Student: How does a binder grip a site where aromatic side chains on strands lie beside loops that mix greasy residues, charges and exposed backbone?

Tutor: It has to cover the nonpolar surface while finding partners for the polar groups it takes away from water. Here a 73-residue helical minibinder faces that problem on a DUF2141 domain-containing protein from Azospirillum. All the structures and outcomes we discuss are computed predictions, and real binding may differ.

Student: The target sequence is: MTLTLAAAGVNSAELRATIGNVKPQQGKLWVALYDGADAYKAERRFAGQILEALGTEVTAVFVGLPAGHYGIAVFQDRNGDLVLTTNMVGIPSEPYGFSGGATGSAFGPPAFDAFALEVPDGGTVTTRVPLTE

The starting binder, our first parent, is: PRLTRAMIEAFFRALRLTYMITGVILTERQFRRALRNGLEANGLADVEVTDEEYERLYRRYRREMLARRRAAQ

This is the structural model for those sequences.
């Protein structure tokens, strides 16, 4: 009996996030990937990427993901100051977004459940992250 | 005009959201630039912030962000 190793099911998933409503050629996109509600509450990113804002859509690809639930948050730092610019009540005035189009409130960003998506063992999962206008 | 409590709290909310996404703790120079950018974006370019105020707010910011980073580990 030959036993096939199941290692592929441990780390084989790919997550592709299409970031939309990007303001082309204005600064950079900061992309955060969270791998659970506890990690999100603790502000512990699983992975991150910085992407050039080369078009109105930009794709972030995360590979080798274990099965689980993942959430993506993005902002476009248009002016390069490393801070999401907000109005005087704290509502962001630079483009930002969460996977699946989830939005925050005046009291903060959305709960993890609002933007989490399931990534099974293996395969490719896609999602959209529409930035605010 | 002077920096108000409401302006400070709004700026700190932006800093916390930004840190959540980037994990970057700003230098004082970056912090000062970000605050000025936020004021300007809101039509408050004439609000004065003294060096003492910048330093006090930066110490608060850095203390808060370092605590958040420790809690995340």
């Amino acid at each position: 009996m030959t036993l096939t190793l199941a290692a592929a099911g441990v780390n084989s998933a790919e997550l592709r996030a299409t970031i939309g409503n990007v303001k082309p050629q204005q600064g950079k996109l900061w992309v955060a990937l969270y791998d659970g509600a506890d990690a999100y509450k603790a502000e512990r990113r699983f992975a991150g990427q910085i992407l050039e804002a080369l078009g109105t859509e930009v794709t972030a690809v995360f590979v080798g993901l274990p099965a689980g639930h993942y959430g993506i948050a993005v902002f476009q730092d248009r002016n390069g100051d490393l801070v999401l610019t907000t109005n005087m009540v704290g509502i962001p005035s630079e483009p930002y977004g969460f996977s699946g189009g989830a939005t925050g409130s005046a009291f903060g960003p959305p709960a993890f459940d609002a933007f989490a998506l399931e990534v099974p063992d293996g395969g490719t999962v896609t999602t959209r992250v529409p930035l605010t206008e | 005009p002077r920096l108000t409590r409401a302006m400070i709290e709004a700026f700190f909310r932006a800093l916390r959201l930004t840190y959540m996404i980037t994990g970057v703790i700003l230098t004082e120079r970056q912090f000062r630039r970000a605050l000025r950018n936020g004021l300007e974006a809101n039509g408050l370019a004439d609000v004065e912030v003294t060096d003492e105020e910048y330093e006090r707010l930066y110490r608060r910011y850095r203390r808060e962000m370092l605590a958040r980073r420790r809690a995340a580990q």

What does the change A72I do, at the end of the binder's third helix?

Tutor: That mutant ranks far worse. In the parent, the backbone of A72 hydrogen-bonds to target R44. With isoleucine, the binder cannot be placed reliably, so there are no new contacts to inspect. A bulkier side chain may keep the helix tip from approaching.

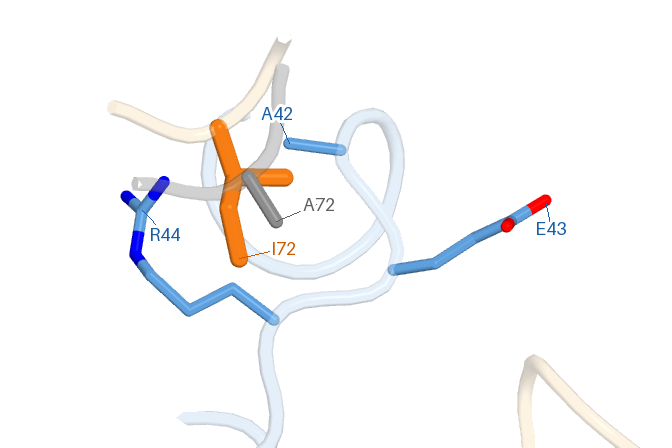
A72I near target A42, E43 and R44, with the old side chain gray, the new one orange and target residues blue. Only one of the repeated predictions is pictured each time, with dashes for its possible hydrogen bonds; the text goes by what most predictions agree on, which may be fewer bonds.

Student: What about M20F, in the first helix?

Tutor: It comes out behind in the prediction. Binder M20 rests against target Y40, E43 and P109, and its backbone hydrogen-bonds to Y34. The mutant's placement is uncertain, but a rigid ring may fit poorly where methionine can bend.

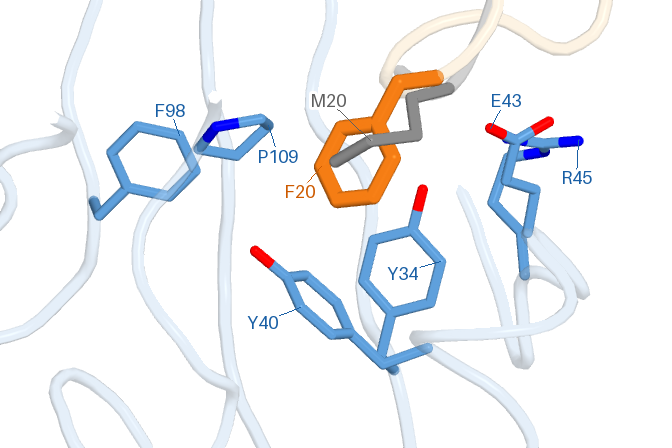
M20F with target Y34, Y40, E43 and P109.

Student: And G23P, in the loop after that helix?

Tutor: This is a poorer predicted binder. Binder G23 only grazes target R45, and the mutant yields no dependable arrangement. Glycine allows backbone angles that proline forbids, so the cost may lie in the shape of the turn.

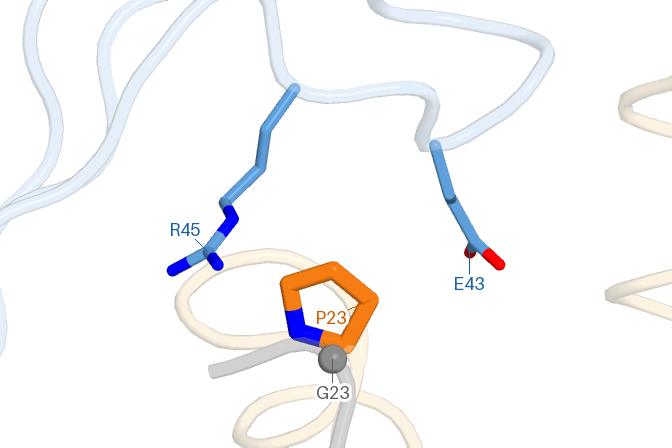
G23P beside target E43 and R45.

Student: How does A72L fare?

Tutor: It is far inferior by the score. As with isoleucine, no trustworthy model shows what becomes of the backbone bond to target R44. Leucine suits helices well, so the shared difficulty is plausibly size.

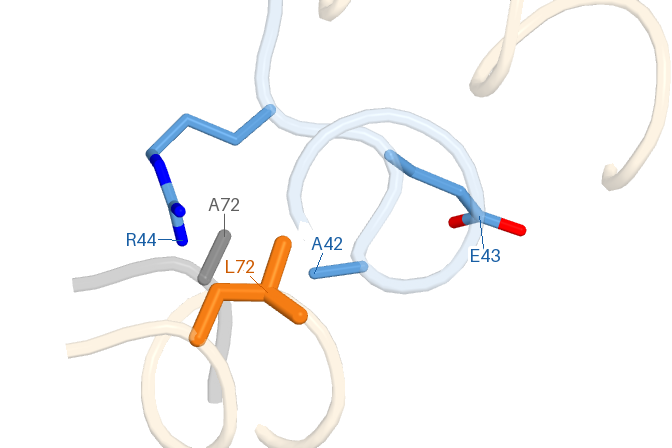
A72L near target A42, E43 and R44.

Student: What happens with I21K, in the first helix?

Tutor: It is predicted to destabilize the complex greatly. Binder I21 nestles against W30, A73 and F75 on the target's strands. The lysine's position is unresolved, but burying a charge on that nonpolar surface would probably be costly.

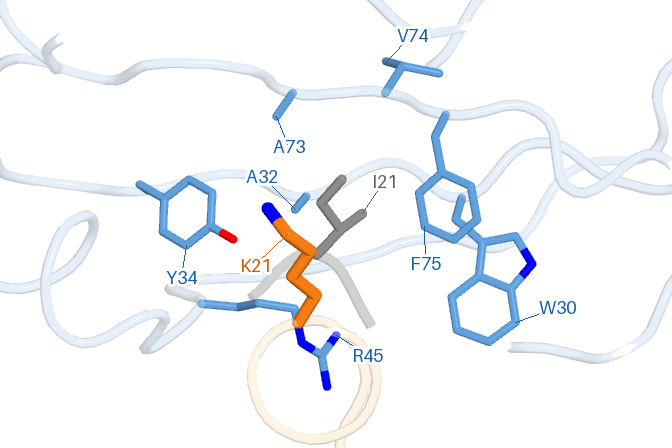
I21K among target W30, A73 and F75.

Student: And I21L at the same position?

Tutor: It ranks far worse too, with no convincing bound structure. Leucine matches isoleucine in size and greasiness but branches farther from the backbone. That suggests the patch around target W30 and F75 selects for shape as well.

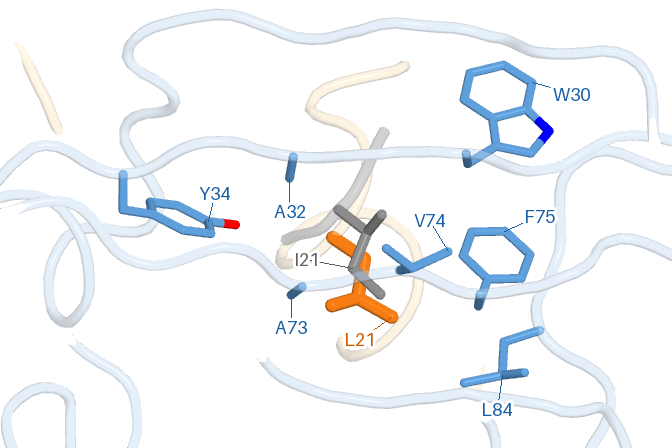
I21L with target W30, A73, F75 and L84.

Student: What does I21W give?

Tutor: A poorer predicted binder. Tryptophan could in principle stack with the target's aromatics, but no reliable placement emerges. Its broad ring may not fit the space isoleucine fills. The starting design remains the parent.

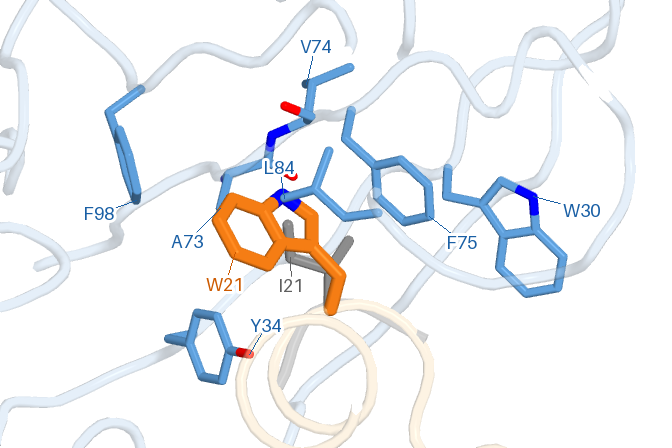
I21W among target W30, Y34, F75 and F98.

Student: How about M20P?

Tutor: It comes out ahead in the prediction and becomes the parent. Binder P20 keeps the backbone bond to target Y34 and the contact with E43, but gives up Y40 and P109. Binder R68 also stops lying against E43, although their salt bridge stays. Those losses don't explain a gain. Perhaps proline fixes the local backbone in a useful shape.

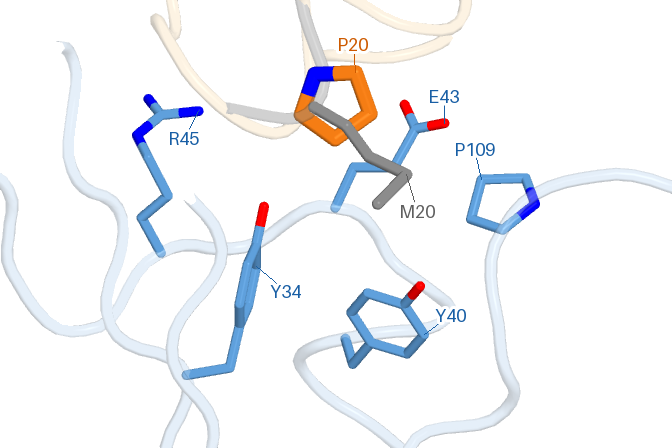
M20P with target Y34, Y40, E43 and P109.

Student: With P20 in place, what does A34Y do in the second helix?

Tutor: The mutant falls far behind its parent. Binder A34 sits against target D81 and V83, while the tyrosine version cannot be positioned with confidence. A gap suited to a methyl group probably has no room for a phenol ring.

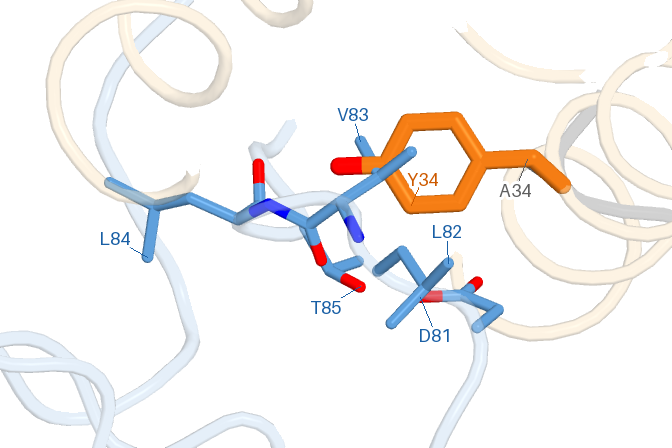
A34Y laid onto the parent's pose, with target D81, L82 and V83.

Student: And A10S, in the first helix?

Tutor: It is inferior by the score. Binder A10 contacts target M88; serine keeps that contact and adds a hydrogen bond to the backbone of N87. The contacts alone don't account for the decline. The new bond may fail to repay the cost of stripping water from the hydroxyl, and serine favors helices less than alanine does.

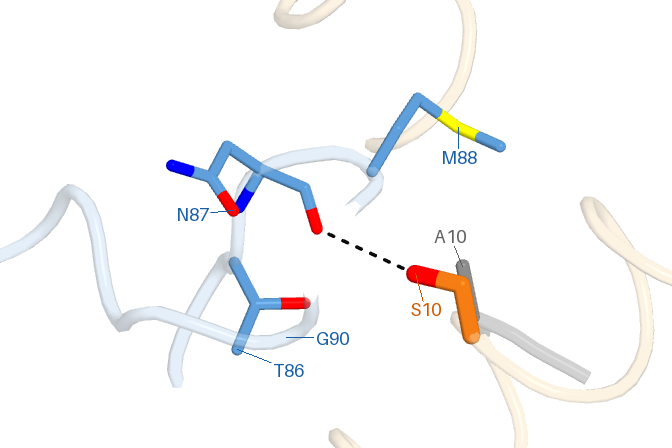
A10S near target N87 and M88.

Student: What about T18S, farther along that helix?

Tutor: This one ranks better, making M20P/T18S the parent. Serine retains threonine's contact with target V83 and its hydrogen bond to the L84 backbone, but loses F75. Elsewhere, the backbone of binder T22 gains a bond to target R45, binder A72 meets target A42, and binder L15 leaves target V83. Removing a methyl group may let the binder settle differently while preserving the polar link.

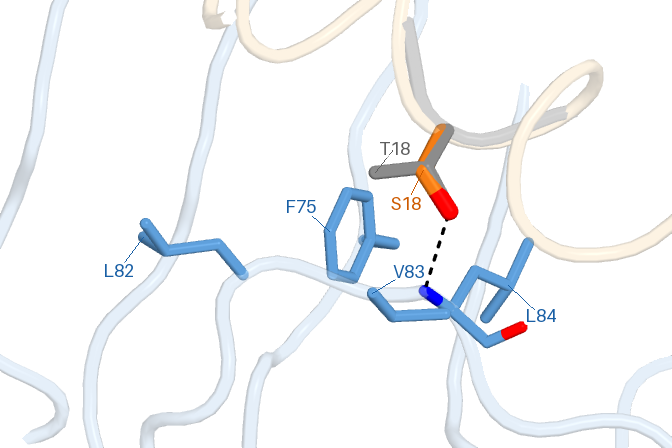
T18S with target F75, V83 and L84.

Student: What is the effect of R68F, in the third helix?

Tutor: It is predicted to destabilize the complex severely. Binder R68 forms a salt bridge with target E43. Phenylalanine still touches that glutamate but offers no positive charge, so the charge pairing is probably what matters.

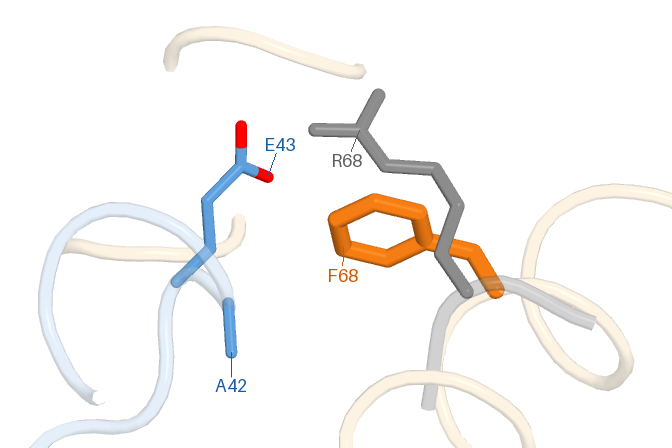
R68F beside target A42 and E43.

Student: And G38H, in the second helix?

Tutor: It is superior by the score, and the parent becomes M20P/T18S/G38H. Binder G38 has no consistent contact with the target. Histidine just brushes target T86, N87 and M88, while binder A34 loses its contact with V83. Such light touches explain little. Replacing a flexible glycine may steady the helix.

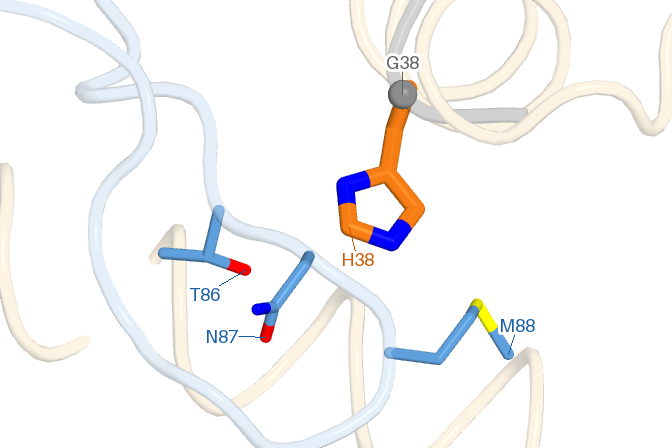
G38H near target T86, N87 and M88.

Student: How does R13F, in the first helix, compare with that parent?

Tutor: The two rank about level, so R13 stays. The binder's arginine hydrogen-bonds to the backbone of target M88, whereas phenylalanine lies against G90. A polar contact seems to be traded for a nonpolar one of similar worth.

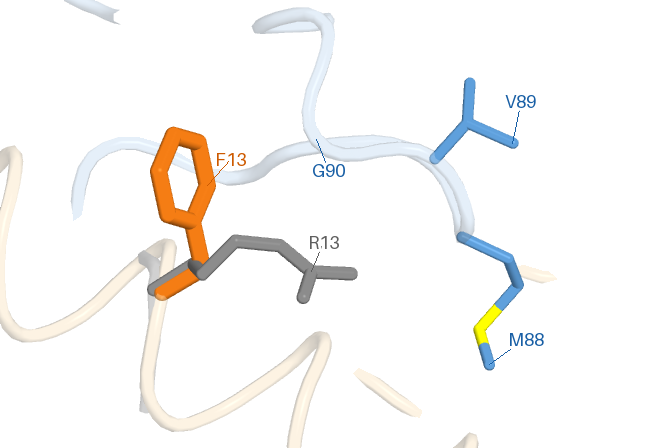
R13F with target M88, V89 and G90.

Student: What does T22N do at the end of that helix?

Tutor: The ranking is essentially unchanged, and the parent keeps T22. Both side chains contact target W30 and F75, and asparagine adds a hydrogen bond to the L82 backbone. Binder S18 also gains target F75, while binder I21 exchanges target A32 for V74. The added contacts bring no clear predicted benefit.

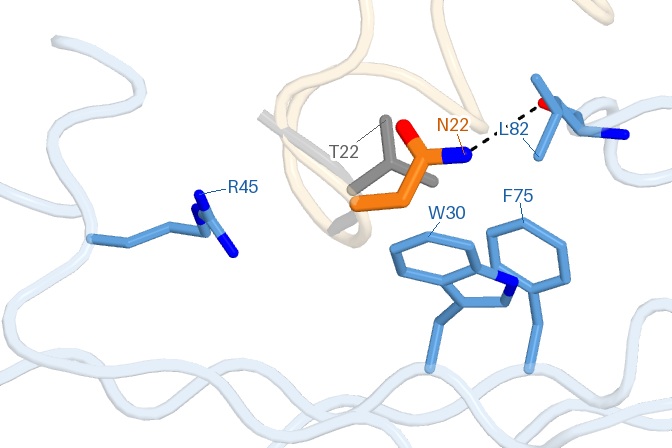
T22N among target W30, F75 and L82.

Student: And A14S, in the middle of that helix?

Tutor: It roughly ties with the parent and is not carried forward. Either residue rests on target T86, and the hydroxyl finds no new partner there. This spot appears to accept both small side chains.

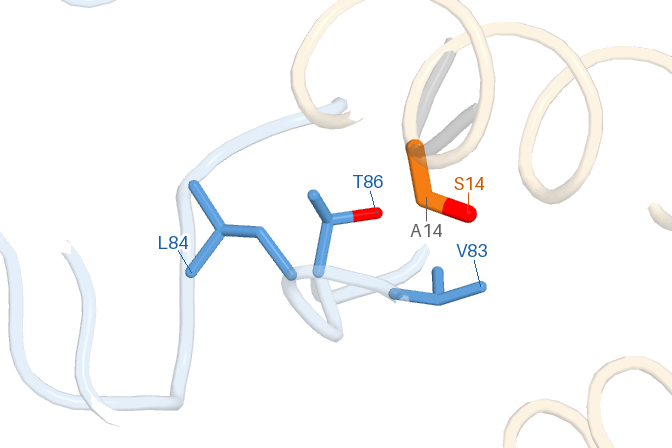
A14S near target V83, L84 and T86.

Student: What does I21W do in this parent?

Tutor: It comes out far behind. Binder I21 contacts target W30, A32, A73 and F75. Tryptophan keeps A73 and F75 and reaches V74, Y96 and F98, but loses W30 and A32. Binder L17 also shifts from target P109 to L84. The large ring apparently disturbs the helix's seating, which would fit its poor showing in the starting design.

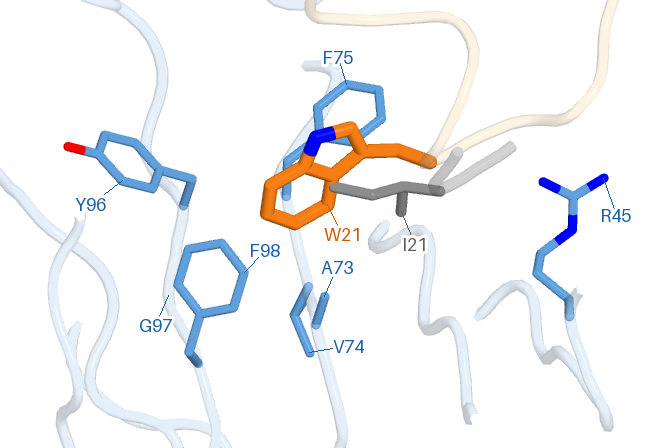
I21W with target A73, V74, F75, Y96 and F98.

Student: Which design is best overall?

Tutor: M20P/T18S/G38H, which ranks far better than the start and has a confidently predicted interface. Its sequence is: PRLTRAMIEAFFRALRLSYPITGVILTERQFRRALRNHLEANGLADVEVTDEEYERLYRRYRREMLARRRAAQ

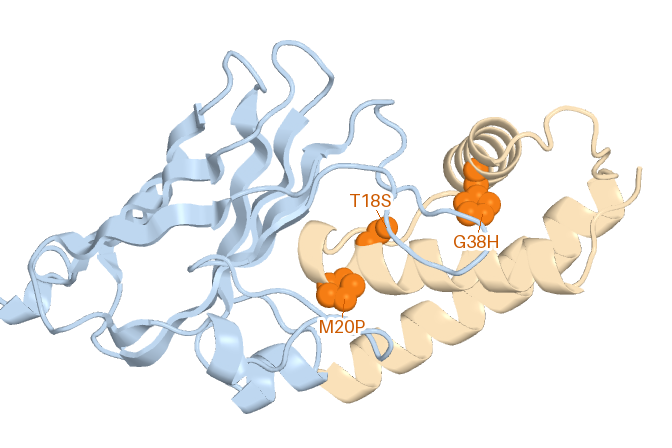
The whole final complex, with the target pale blue, the binder pale orange and side chains that differ from the start as orange spheres.

Student: So what does this target want from a binder?

Tutor: The predictions favor a closely fitted first helix. At its heart, binder I21 meets target W30, A32, A73 and F75, and isoleucine is preferred to leucine, lysine or tryptophan. Binder T22 and V24 help cover W30. Proline is favored at binder position 20, with its backbone bonded to target Y34, and serine at 18, bonded to the target's L84 backbone.

Along the target's loops, binder M7, A10 and L44 give M88 nonpolar company, while binder N37 hydrogen-bonds to target D81 and binder N42 to the T86 and M88 backbone. Of these, only A10 is tested by a change. Histidine is preferred to glycine at binder position 38, and arginine at 68 supplies a charge opposite target E43. The binder tolerates phenylalanine at 13, serine at 14 and asparagine at 22.

The predictions argue against bulk in place of binder A34 or A72, phenylalanine at 20 or 68, proline at 23 and serine at 10. They also caution against judging a change by an added hydrogen bond, since fit and backbone shape appear to matter more here.